Side-chain fit at a mixed polar and greasy site on a MerR regulator

This site posed a problem of mixed chemistry. On the target, a MerR family transcriptional regulator from Acidimicrobiales, valines, a leucine and a tryptophan lay among basic side chains, small polar residues and accessible backbone. A binder had to cover the greasy parts while finding partners for the polar ones. Nothing here was measured: the structures were computed, and every binding outcome was inferred from them.

Target sequence: MSARGVLDIGEVTTQTGVPPSVLHVWEKRGLLEPVGRAGLRRQYDDGVVARIGMIIALQRGGFTLAEIAQLVSSDGRASRAMMRSKLEELQQRRREIDLAIEGIEHGLQCPEPEPFECPRFRGKATSLLPVERHR

Starting design, a 65-residue minibinder: GKKKKKKDDEDDDIIDDLIAIAEYLLETGNAQVAINEARDYIPESGGNPKITKVATTIIIAILQA

Here is the predicted structure of the unmutated complex.
Amino acid sequence: MSARGVLDIGEVTTQTGVPPSVLHVWEKRGLLEPVGRAGLRRQYDDGVVARIGMIIALQRGGFTLAEIAQLVSSDGRASRAMMRSKLEELQQRRREIDLAIEGIEHGLQCPEPEPFECPRFRGKATSLLPVERHR
Amino acid sequence: GKKKKKKDDEDDDIIDDLIAIAEYLLETGNAQVAINEARDYIPESGGNPKITKVATTIIIAILQA
Repeated sequence: MSARGVLDIGEVTTQTGVPPSVLHVWEKRGLLEPVGRAGLRRQYDDGVVARIGMIIALQRGGFTLAEIAQLVSSDGRASRAMMRSKLEELQQRRREIDLAIEGIEHGLQCPEPEPFECPRFRGKATSLLPVERHR
Repeated sequence: GKKKKKKDDEDDDIIDDLIAIAEYLLETGNAQVAINEARDYIPESGGNPKITKVATTIIIAILQA
């Protein structure tokens, strides 16, 4: 396969599961760089598979293509700052999900015939109002 | 005398790219990233109405799924 260290786009798709249309977009964004062409087919060095794996892993971590481009072009300090910012974003979404889960669980267990009139549900909703005192 | 690029052809290429990326991200379980990618296309296009409509439609479809 890599006897010459070169893969065409079909071989890249087979090895990575990434469709050619998506590989083309990643190339336009500067995330992939072909080494040449064989006729109409783009050619890549065999390091491209590892690069694609990195892109896939970062997408699973919640990064957009623009963010991935910044990560790979930044020094380590800037990259860590971006990772911390993403971590905070994900933690905030988790907290929002946790609050929603708590509300539903409470409603299912509340003995009131009108779940939204439950004192505990109303107390949690009130705690979201803007209040100067820190919690 | 070199070529002229038609504006509609460039917009259609951008739209095709957006759809390909969003579809791939949804198929691979990255729905929030698909929303964020579509959102990014709006300012990147300078608020182009055709691209904005497609991006907004994708975001709404994902949020309603």

At the start, the binder's first helix laid I21 against target V25 and L65, Y24 against target V18, P19, V22 and W26, and L25 against target Q59. Its D17 touched target V25 and formed a salt bridge with target K28. On the second helix, V33 met target G62 and T64, E37 lay against target T64 and L65 and hydrogen-bonded to the L65 backbone, and E44 paired with target R29. Each round mutated the binder and was judged against the incumbent, the best design up to then.

Round 1. With E37D/E44V engineered into the binder, the target was predicted to find it a looser partner. The shorter D37 kept the hydrogen bond to the target's L65 backbone but stopped packing against that leucine, and V44 could not replace the salt bridge to target R29. Binder Y41 gained a hydrogen bond to R29 and binder I21 reached target V22, evidently without making up the difference. The starting design stayed.

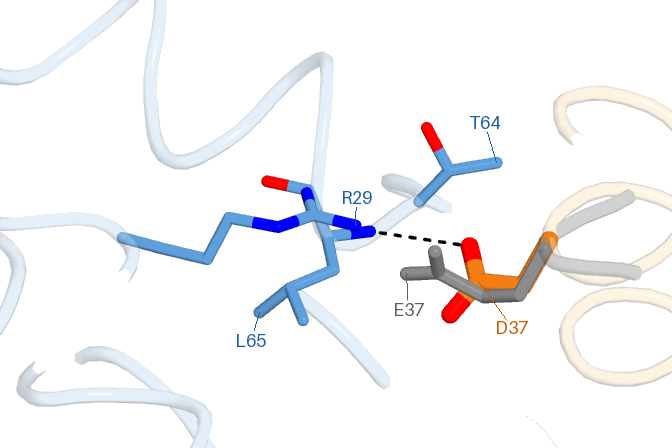
E37D near target R29, T64 and L65, with the old side chain gray, the new one orange and target residues blue. Each close-up shows one of several predicted models, with close polar atoms joined by dashes; only those that persist from model to model count as bonds in the text.

Round 2. The predicted effect of D17Y/L25A/N30Q/E37W on target engagement was a large reduction, and no reliable complex emerged. The set removed the acid facing target K28, shortened the leucine against target Q59, lengthened a peripheral loop residue and put a bulky indole where glutamate had bonded to target backbone. Any of these could have contributed.

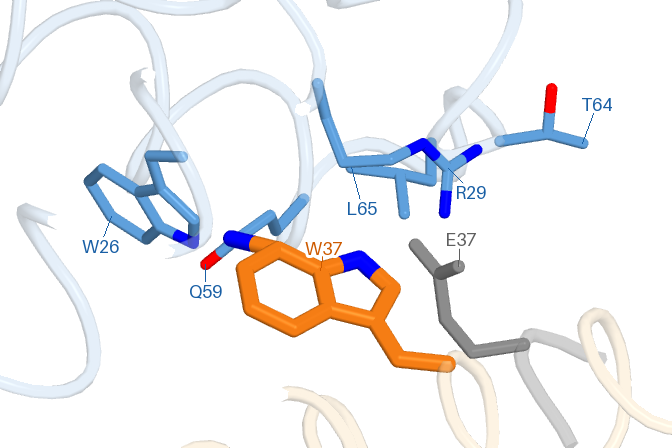
E37W among target W26, R29, Q59, T64 and L65.

Round 3. Against the incumbent, I21P/V33A/E37I/D40Y was predicted to be far weaker, with no dependable placement on the target. Proline probably strained the first helix, alanine offered less surface to target G62 and T64, and isoleucine's side chain could not hydrogen-bond to the target's L65 backbone. Tyrosine also added bulk where binder D40 had only grazed target T64 and A66.

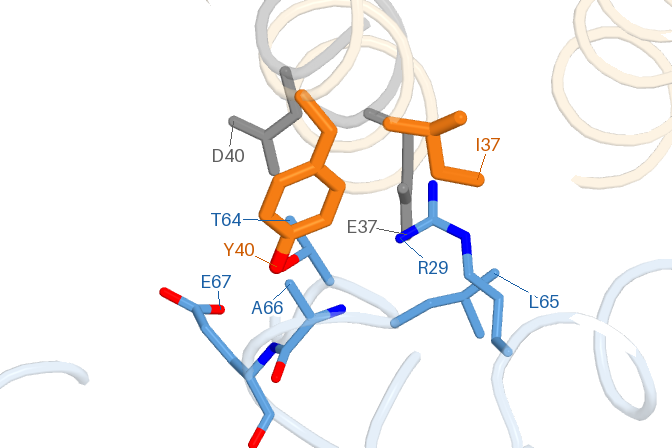
E37I and D40Y laid onto the earlier design's pose, near target R29, T64, L65 and A66.

Round 4. The effect of L25Y/N36H on predicted binding was a reduction. Locally both looked useful: binder Y25 added a hydrogen bond to target Q59, and H36 settled against target T64. Elsewhere, however, binder Y24 lost target W26, V33 lost target G62 and E37 lost its packing on T64. The larger side chains may have nudged the binder out of its seat, trading established contacts for new ones.

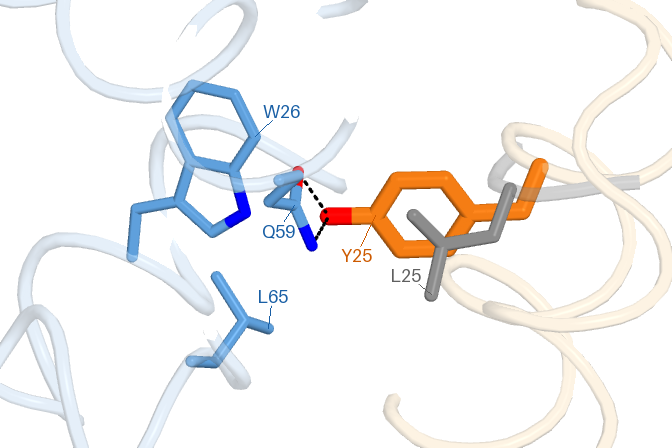
L25Y beside target W26, Q59 and L65.

Round 5. In complex with the target, Y24M/E37F was modelled as a strongly affinity-reducing change, and its binding mode was uncertain. Flexible methionine replaced the flat ring that had spanned target V18, P19, V22 and W26, while phenylalanine removed the carboxylate facing the target's L65 backbone. Both helices were altered at a main contact, so the blame could not be divided.

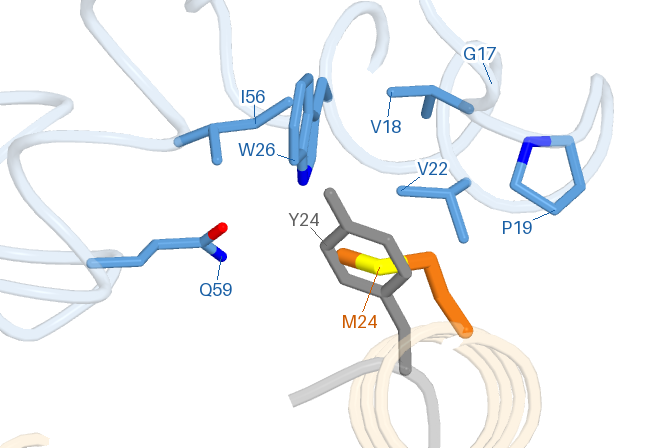
Y24M at the patch containing target V18, P19, V22 and W26.

Round 6. The D17L/A20M/N30R/V33D form was expected to grip the target far less tightly, and it could not be placed with confidence. Leucine gave up the salt bridge to target K28, and methionine added bulk near target S21 and V22. Arginine brought positive charge toward target R60, and aspartate put a charge where valine had rested on target G62 and T64. Each was a plausible liability.

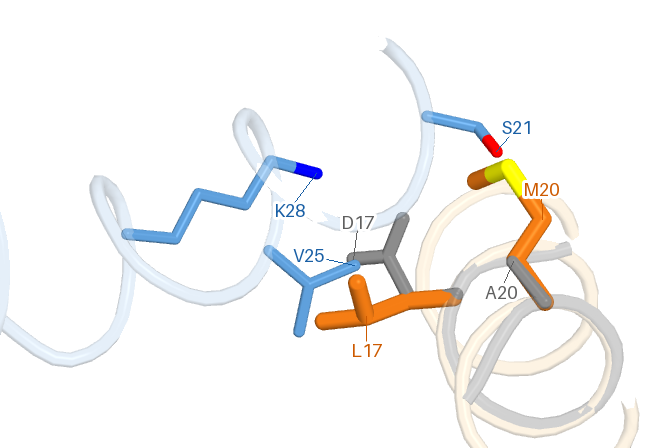
A20M and D17L laid onto the earlier design's pose, near target S21, V25 and K28.

Round 7. Given Y24F/V33Y, the binder was predicted to become a much looser partner, without a trustworthy pose. The first mutation removed only a hydroxyl and kept the ring. The second forced a large aromatic into the place of a compact valine against target G62 and T64, which made crowding there the likelier cause, although this pair alone could not show it.

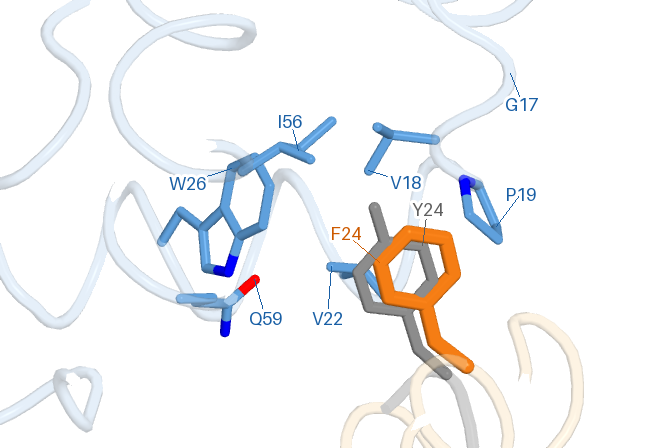
Y24F facing target V18, P19, V22 and W26.

Round 8. Under D17N/Y24Q, predicted engagement fell far below the incumbent's, leaving no credible complex. Asparagine kept the shape of binder D17 but not the charge that paired with target K28. Glutamine offered a polar amide to the largely hydrophobic patch around target V22 and W26, and probably covered it poorly.

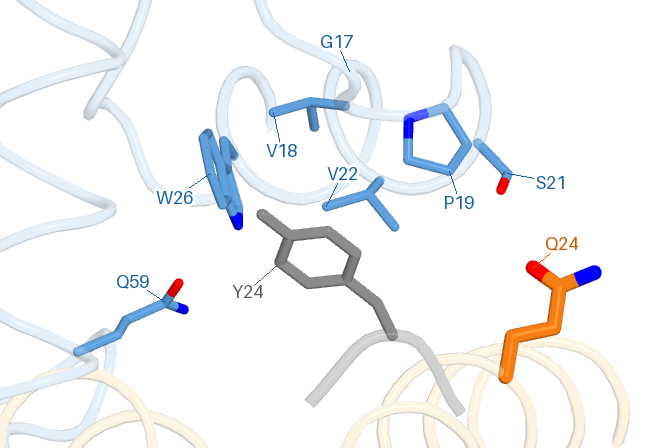
Y24Q laid onto the earlier design's pose, near target V18, P19, V22 and W26.

Round 9. Y24L/E37F came out far weaker than the incumbent in prediction, again with no settled pose. Leucine was suitably greasy for the patch at target V18, P19, V22 and W26, but lacked a ring's broad face. Because E37F was present here as in round 5, neither round established whether an aliphatic residue could serve at binder position 24.

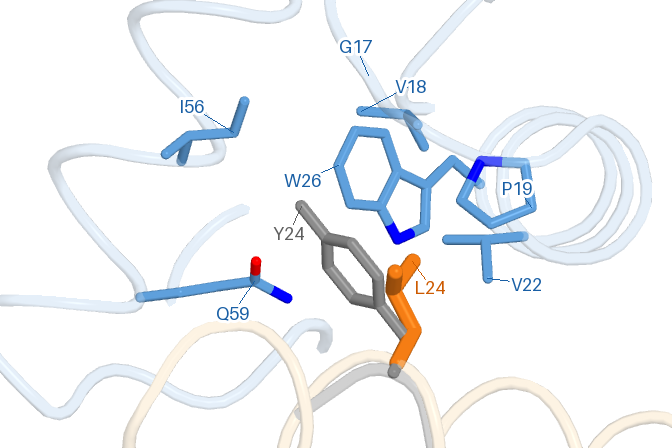
Y24L laid onto the earlier design's pose, facing target V18, P19, V22 and W26.

Round 10. The computed effect of D17S/E37D/Y41F/E44F on binding was a large reduction, with no reliable arrangement of the two chains. The binder lost both acids that had formed salt bridges, to target K28 and R29, along with a tyrosine hydroxyl near R29 and some reach at position 37. E37D had held a pose in round 1, so the accompanying mutations probably deepened the loss.

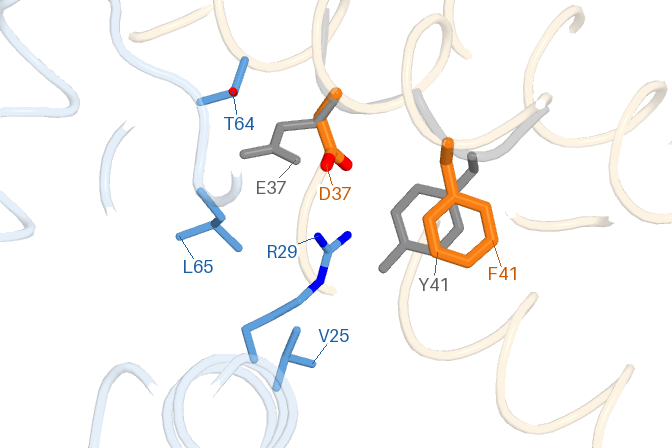
E37D and Y41F laid onto the earlier design's pose, near target V25, R29, T64 and L65.

Round 11. The A20E/Y41F variant was predicted to lower affinity. Binder E20 hydrogen-bonded to and leaned on target S21, which alanine had scarcely reached, and F41 made firmer contact with target R29 than tyrosine had. These gains did not explain the result. One possibility was the cost of stripping water from a carboxylate to gain a neutral partner.

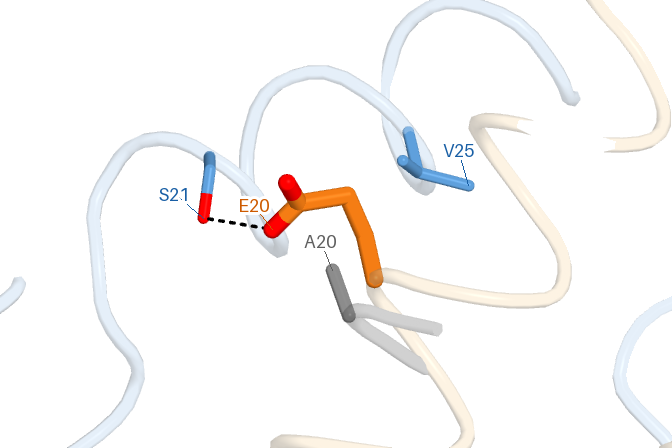
A20E beside target S21 and V25.

Round 12. The L25V/E44F form was modelled as gripping much less tightly, and its position on the target was unresolved. At binder position 25, valine had less reach toward target Q59 and was less suited to a helix than leucine. Phenylalanine ended the salt bridge to target R29, making this another setback that included loss of the acid at binder position 44.

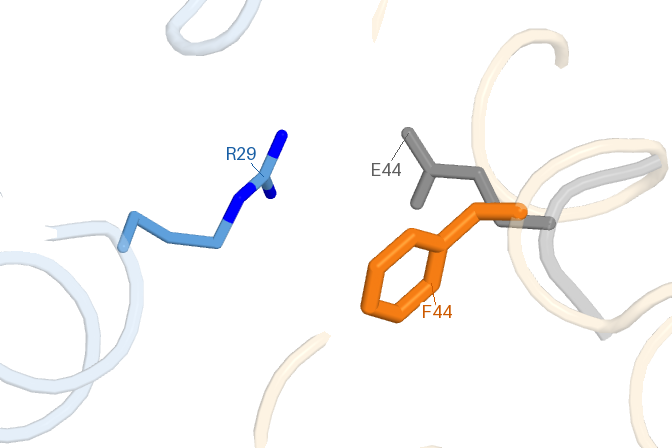
E44F beside target R29.

Round 13. With K3T/T28Q/N30L/A31P built in, the target was predicted to find the binder a tighter partner. Binder Q28, at the end of the first helix, hydrogen-bonded to target R60, where threonine had made no lasting contact. In the loop, L30 lay against target Q59 and R60, which asparagine had only brushed; leucine plausibly suited the hydrocarbon stems of those long side chains. Binder T3 and P31 stayed off the target, though proline may have steadied the start of the second helix. No mutation could be credited alone, and all four passed into the new incumbent.

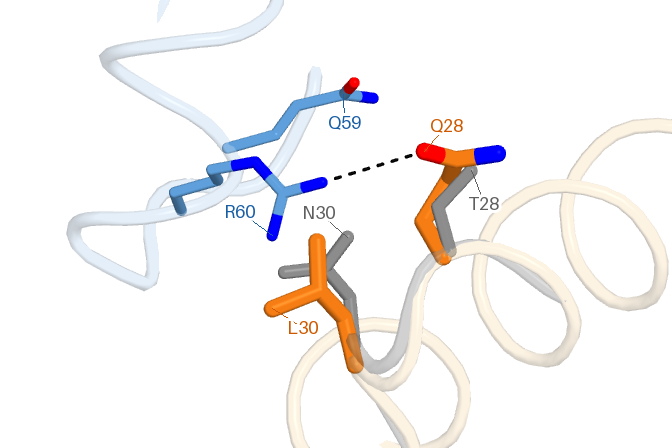
N30L and T28Q beside target Q59 and R60.

Round 14. Predicted engagement with L25S/E37S was greatly reduced relative to the new incumbent. Binder S25 no longer held target Q59, and S37 only skimmed target Q59 and L65, losing the backbone hydrogen bond. Binder V33 picked up Q59, and D40 bonded to the backbone of target L65 and A66. Those substitutes apparently could not offset two serines too short to fill the interface.

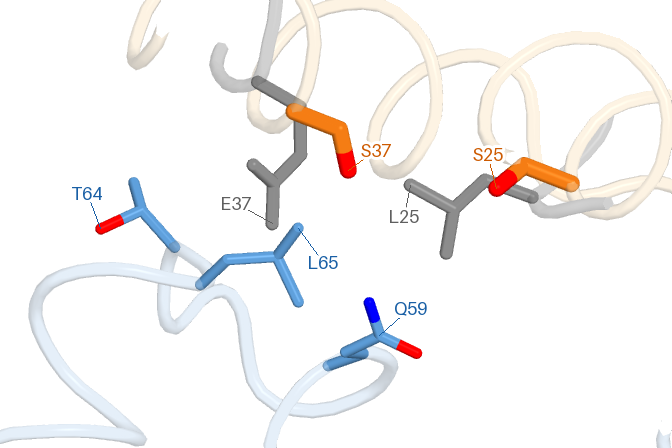
E37S and L25S near target Q59, T64 and L65.

Round 15. Set beside the incumbent, I21N/E37Y was predicted to be far weaker. Binder N21 hydrogen-bonded to target W26 but gave up the hydrophobic contact with target V25 and L65. Binder Y37 still touched L65, yet lost target T64 and the backbone bond, while Y41 gained a bond to target R29. The pair seemed to invert what the site offered, with an amide facing grease and a ring facing backbone.

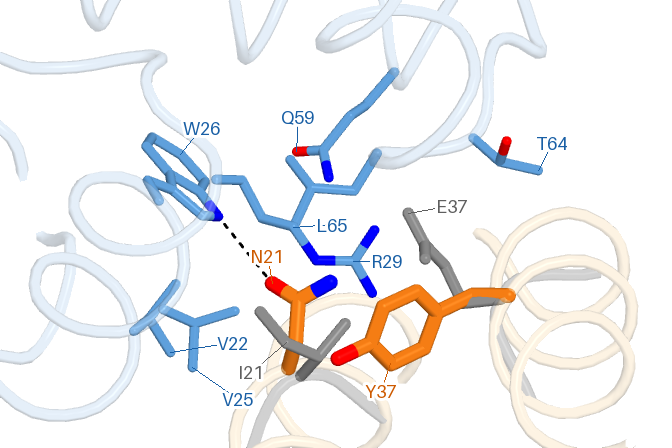
I21N and E37Y among target V22, V25, W26, R29, T64 and L65.

Round 16. The effect of I21V/I60T on predicted binding was an improvement. Binder V21, one carbon smaller than isoleucine, kept the hydrophobic contacts with target V25 and L65. Position 60, on the binder's third helix, had no steady contact before or after. The unchanged contacts left the gain unexplained; an easier fit or an indirect effect on the fold was possible. Both mutations were carried forward.

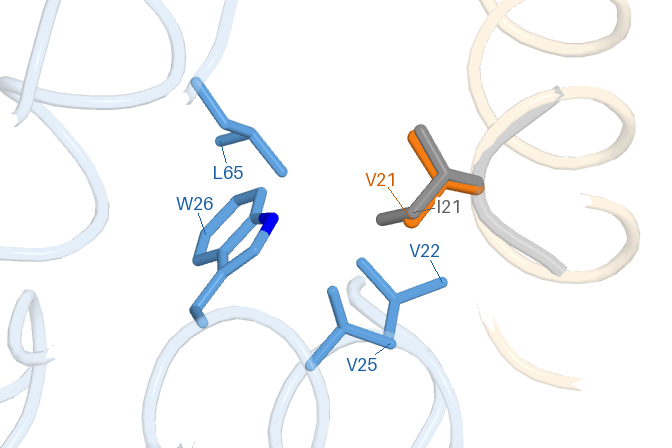
I21V among target V22, V25, W26 and L65.

Round 17. The V21R/L25F variant was computed to be strongly affinity-reducing and yielded no convincing complex. Arginine put a long, charged side chain against hydrophobic target V25 and L65, where only isoleucine and valine had fared well. Phenylalanine added bulk beside target Q59, as tyrosine had in round 4. The incumbent stood.

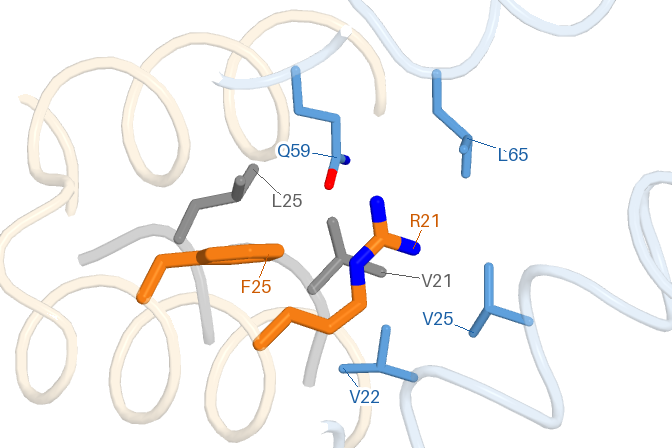
V21R and L25F near target V22, V25, Q59 and L65.

Round 18. The Y24F/P43A form was predicted to grip the target more tightly, and it became the incumbent. Binder F24 kept all of tyrosine's contacts, with target V18, P19, V22 and W26, so the hydroxyl appeared dispensable and V33Y looked more suspect in round 7. A43 stayed clear of the target, but replacing proline may have regularized the second helix, where binder D40 now rested on target T64. Either mutation, or both, could have produced the gain.

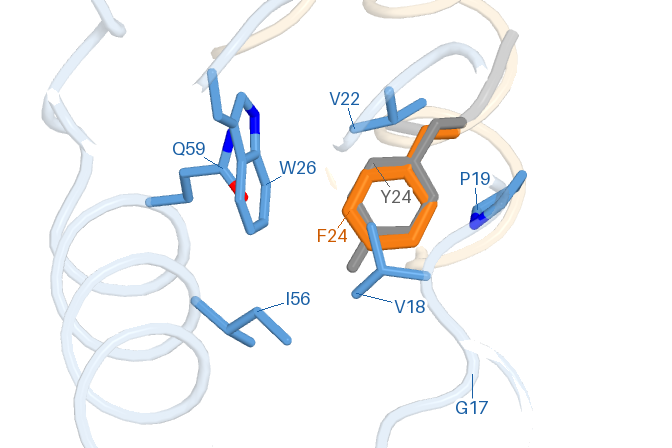
Y24F against target V18, P19, V22 and W26.

Round 19. With E37K/D40E introduced, the target was predicted to find the binder a much looser partner, and no firm pose remained. Lysine reversed the charge at binder position 37 and could not accept a hydrogen bond from the target's L65 backbone. Glutamate lengthened binder D40, which in the incumbent had both touched and hydrogen-bonded to target T64, and may have overshot it. Neither was kept.

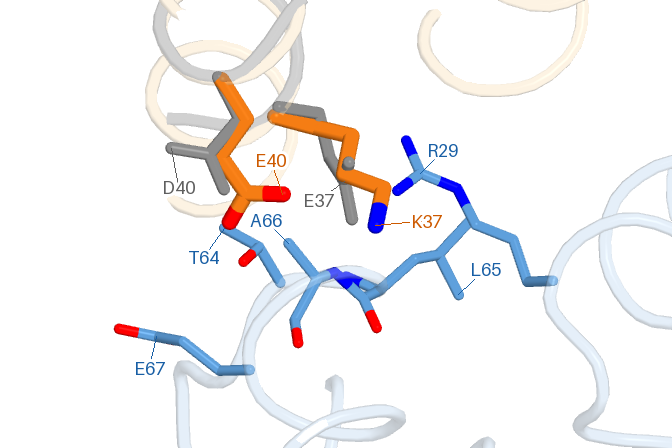
E37K and D40E laid onto the earlier design's pose, near target R29, T64, L65 and A66.

The best design overall was the one from round 18, carrying K3T/I21V/Y24F/T28Q/N30L/A31P/P43A/I60T. It was predicted to bind far better than the start, through a confidently modelled interface.

Final design: GKTKKKKDDEDDDIIDDLIAVAEFLLEQGLPQVAINEARDYIAESGGNPKITKVATTIITAILQA

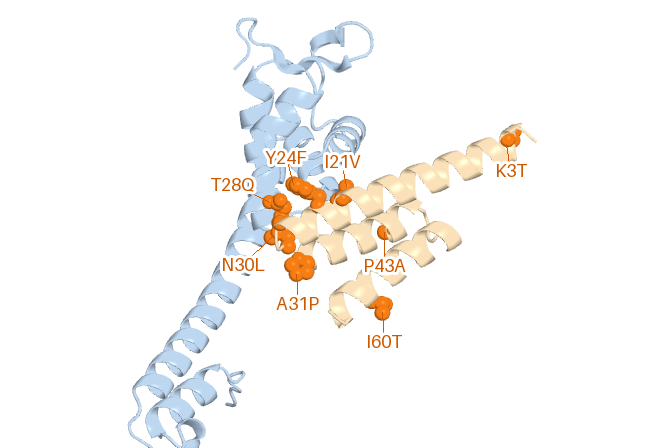
The final complex, with the target pale blue, the binder pale orange and the side chains that differ from the start as orange spheres.

The predictions favored a closely fitted hydrophobic center on the binder: an aromatic ring at position 24 over target V18, P19, V22 and W26, a small branched hydrophobe at 21 against target V25 and L65, leucine at 25 against target Q59, and compact valine at 33 beside target G62. Around it they favored glutamate at 37 for the target's L65 backbone, aspartate at 40 for target T64, and acids at 17 and 44 for target K28 and R29. Glutamine at 28 and leucine at 30 extended the interface to target R60.

The predictions disfavored every variant that replaced binder D17, L25, V33, E37 or E44, and those with a polar residue or proline at 21 or no ring at 24. Since mutations always came in groups, these were patterns rather than isolated effects. The designs predicted to bind better kept the established packing and charge pairs, whereas new hydrogen bonds bought at their expense did not pay.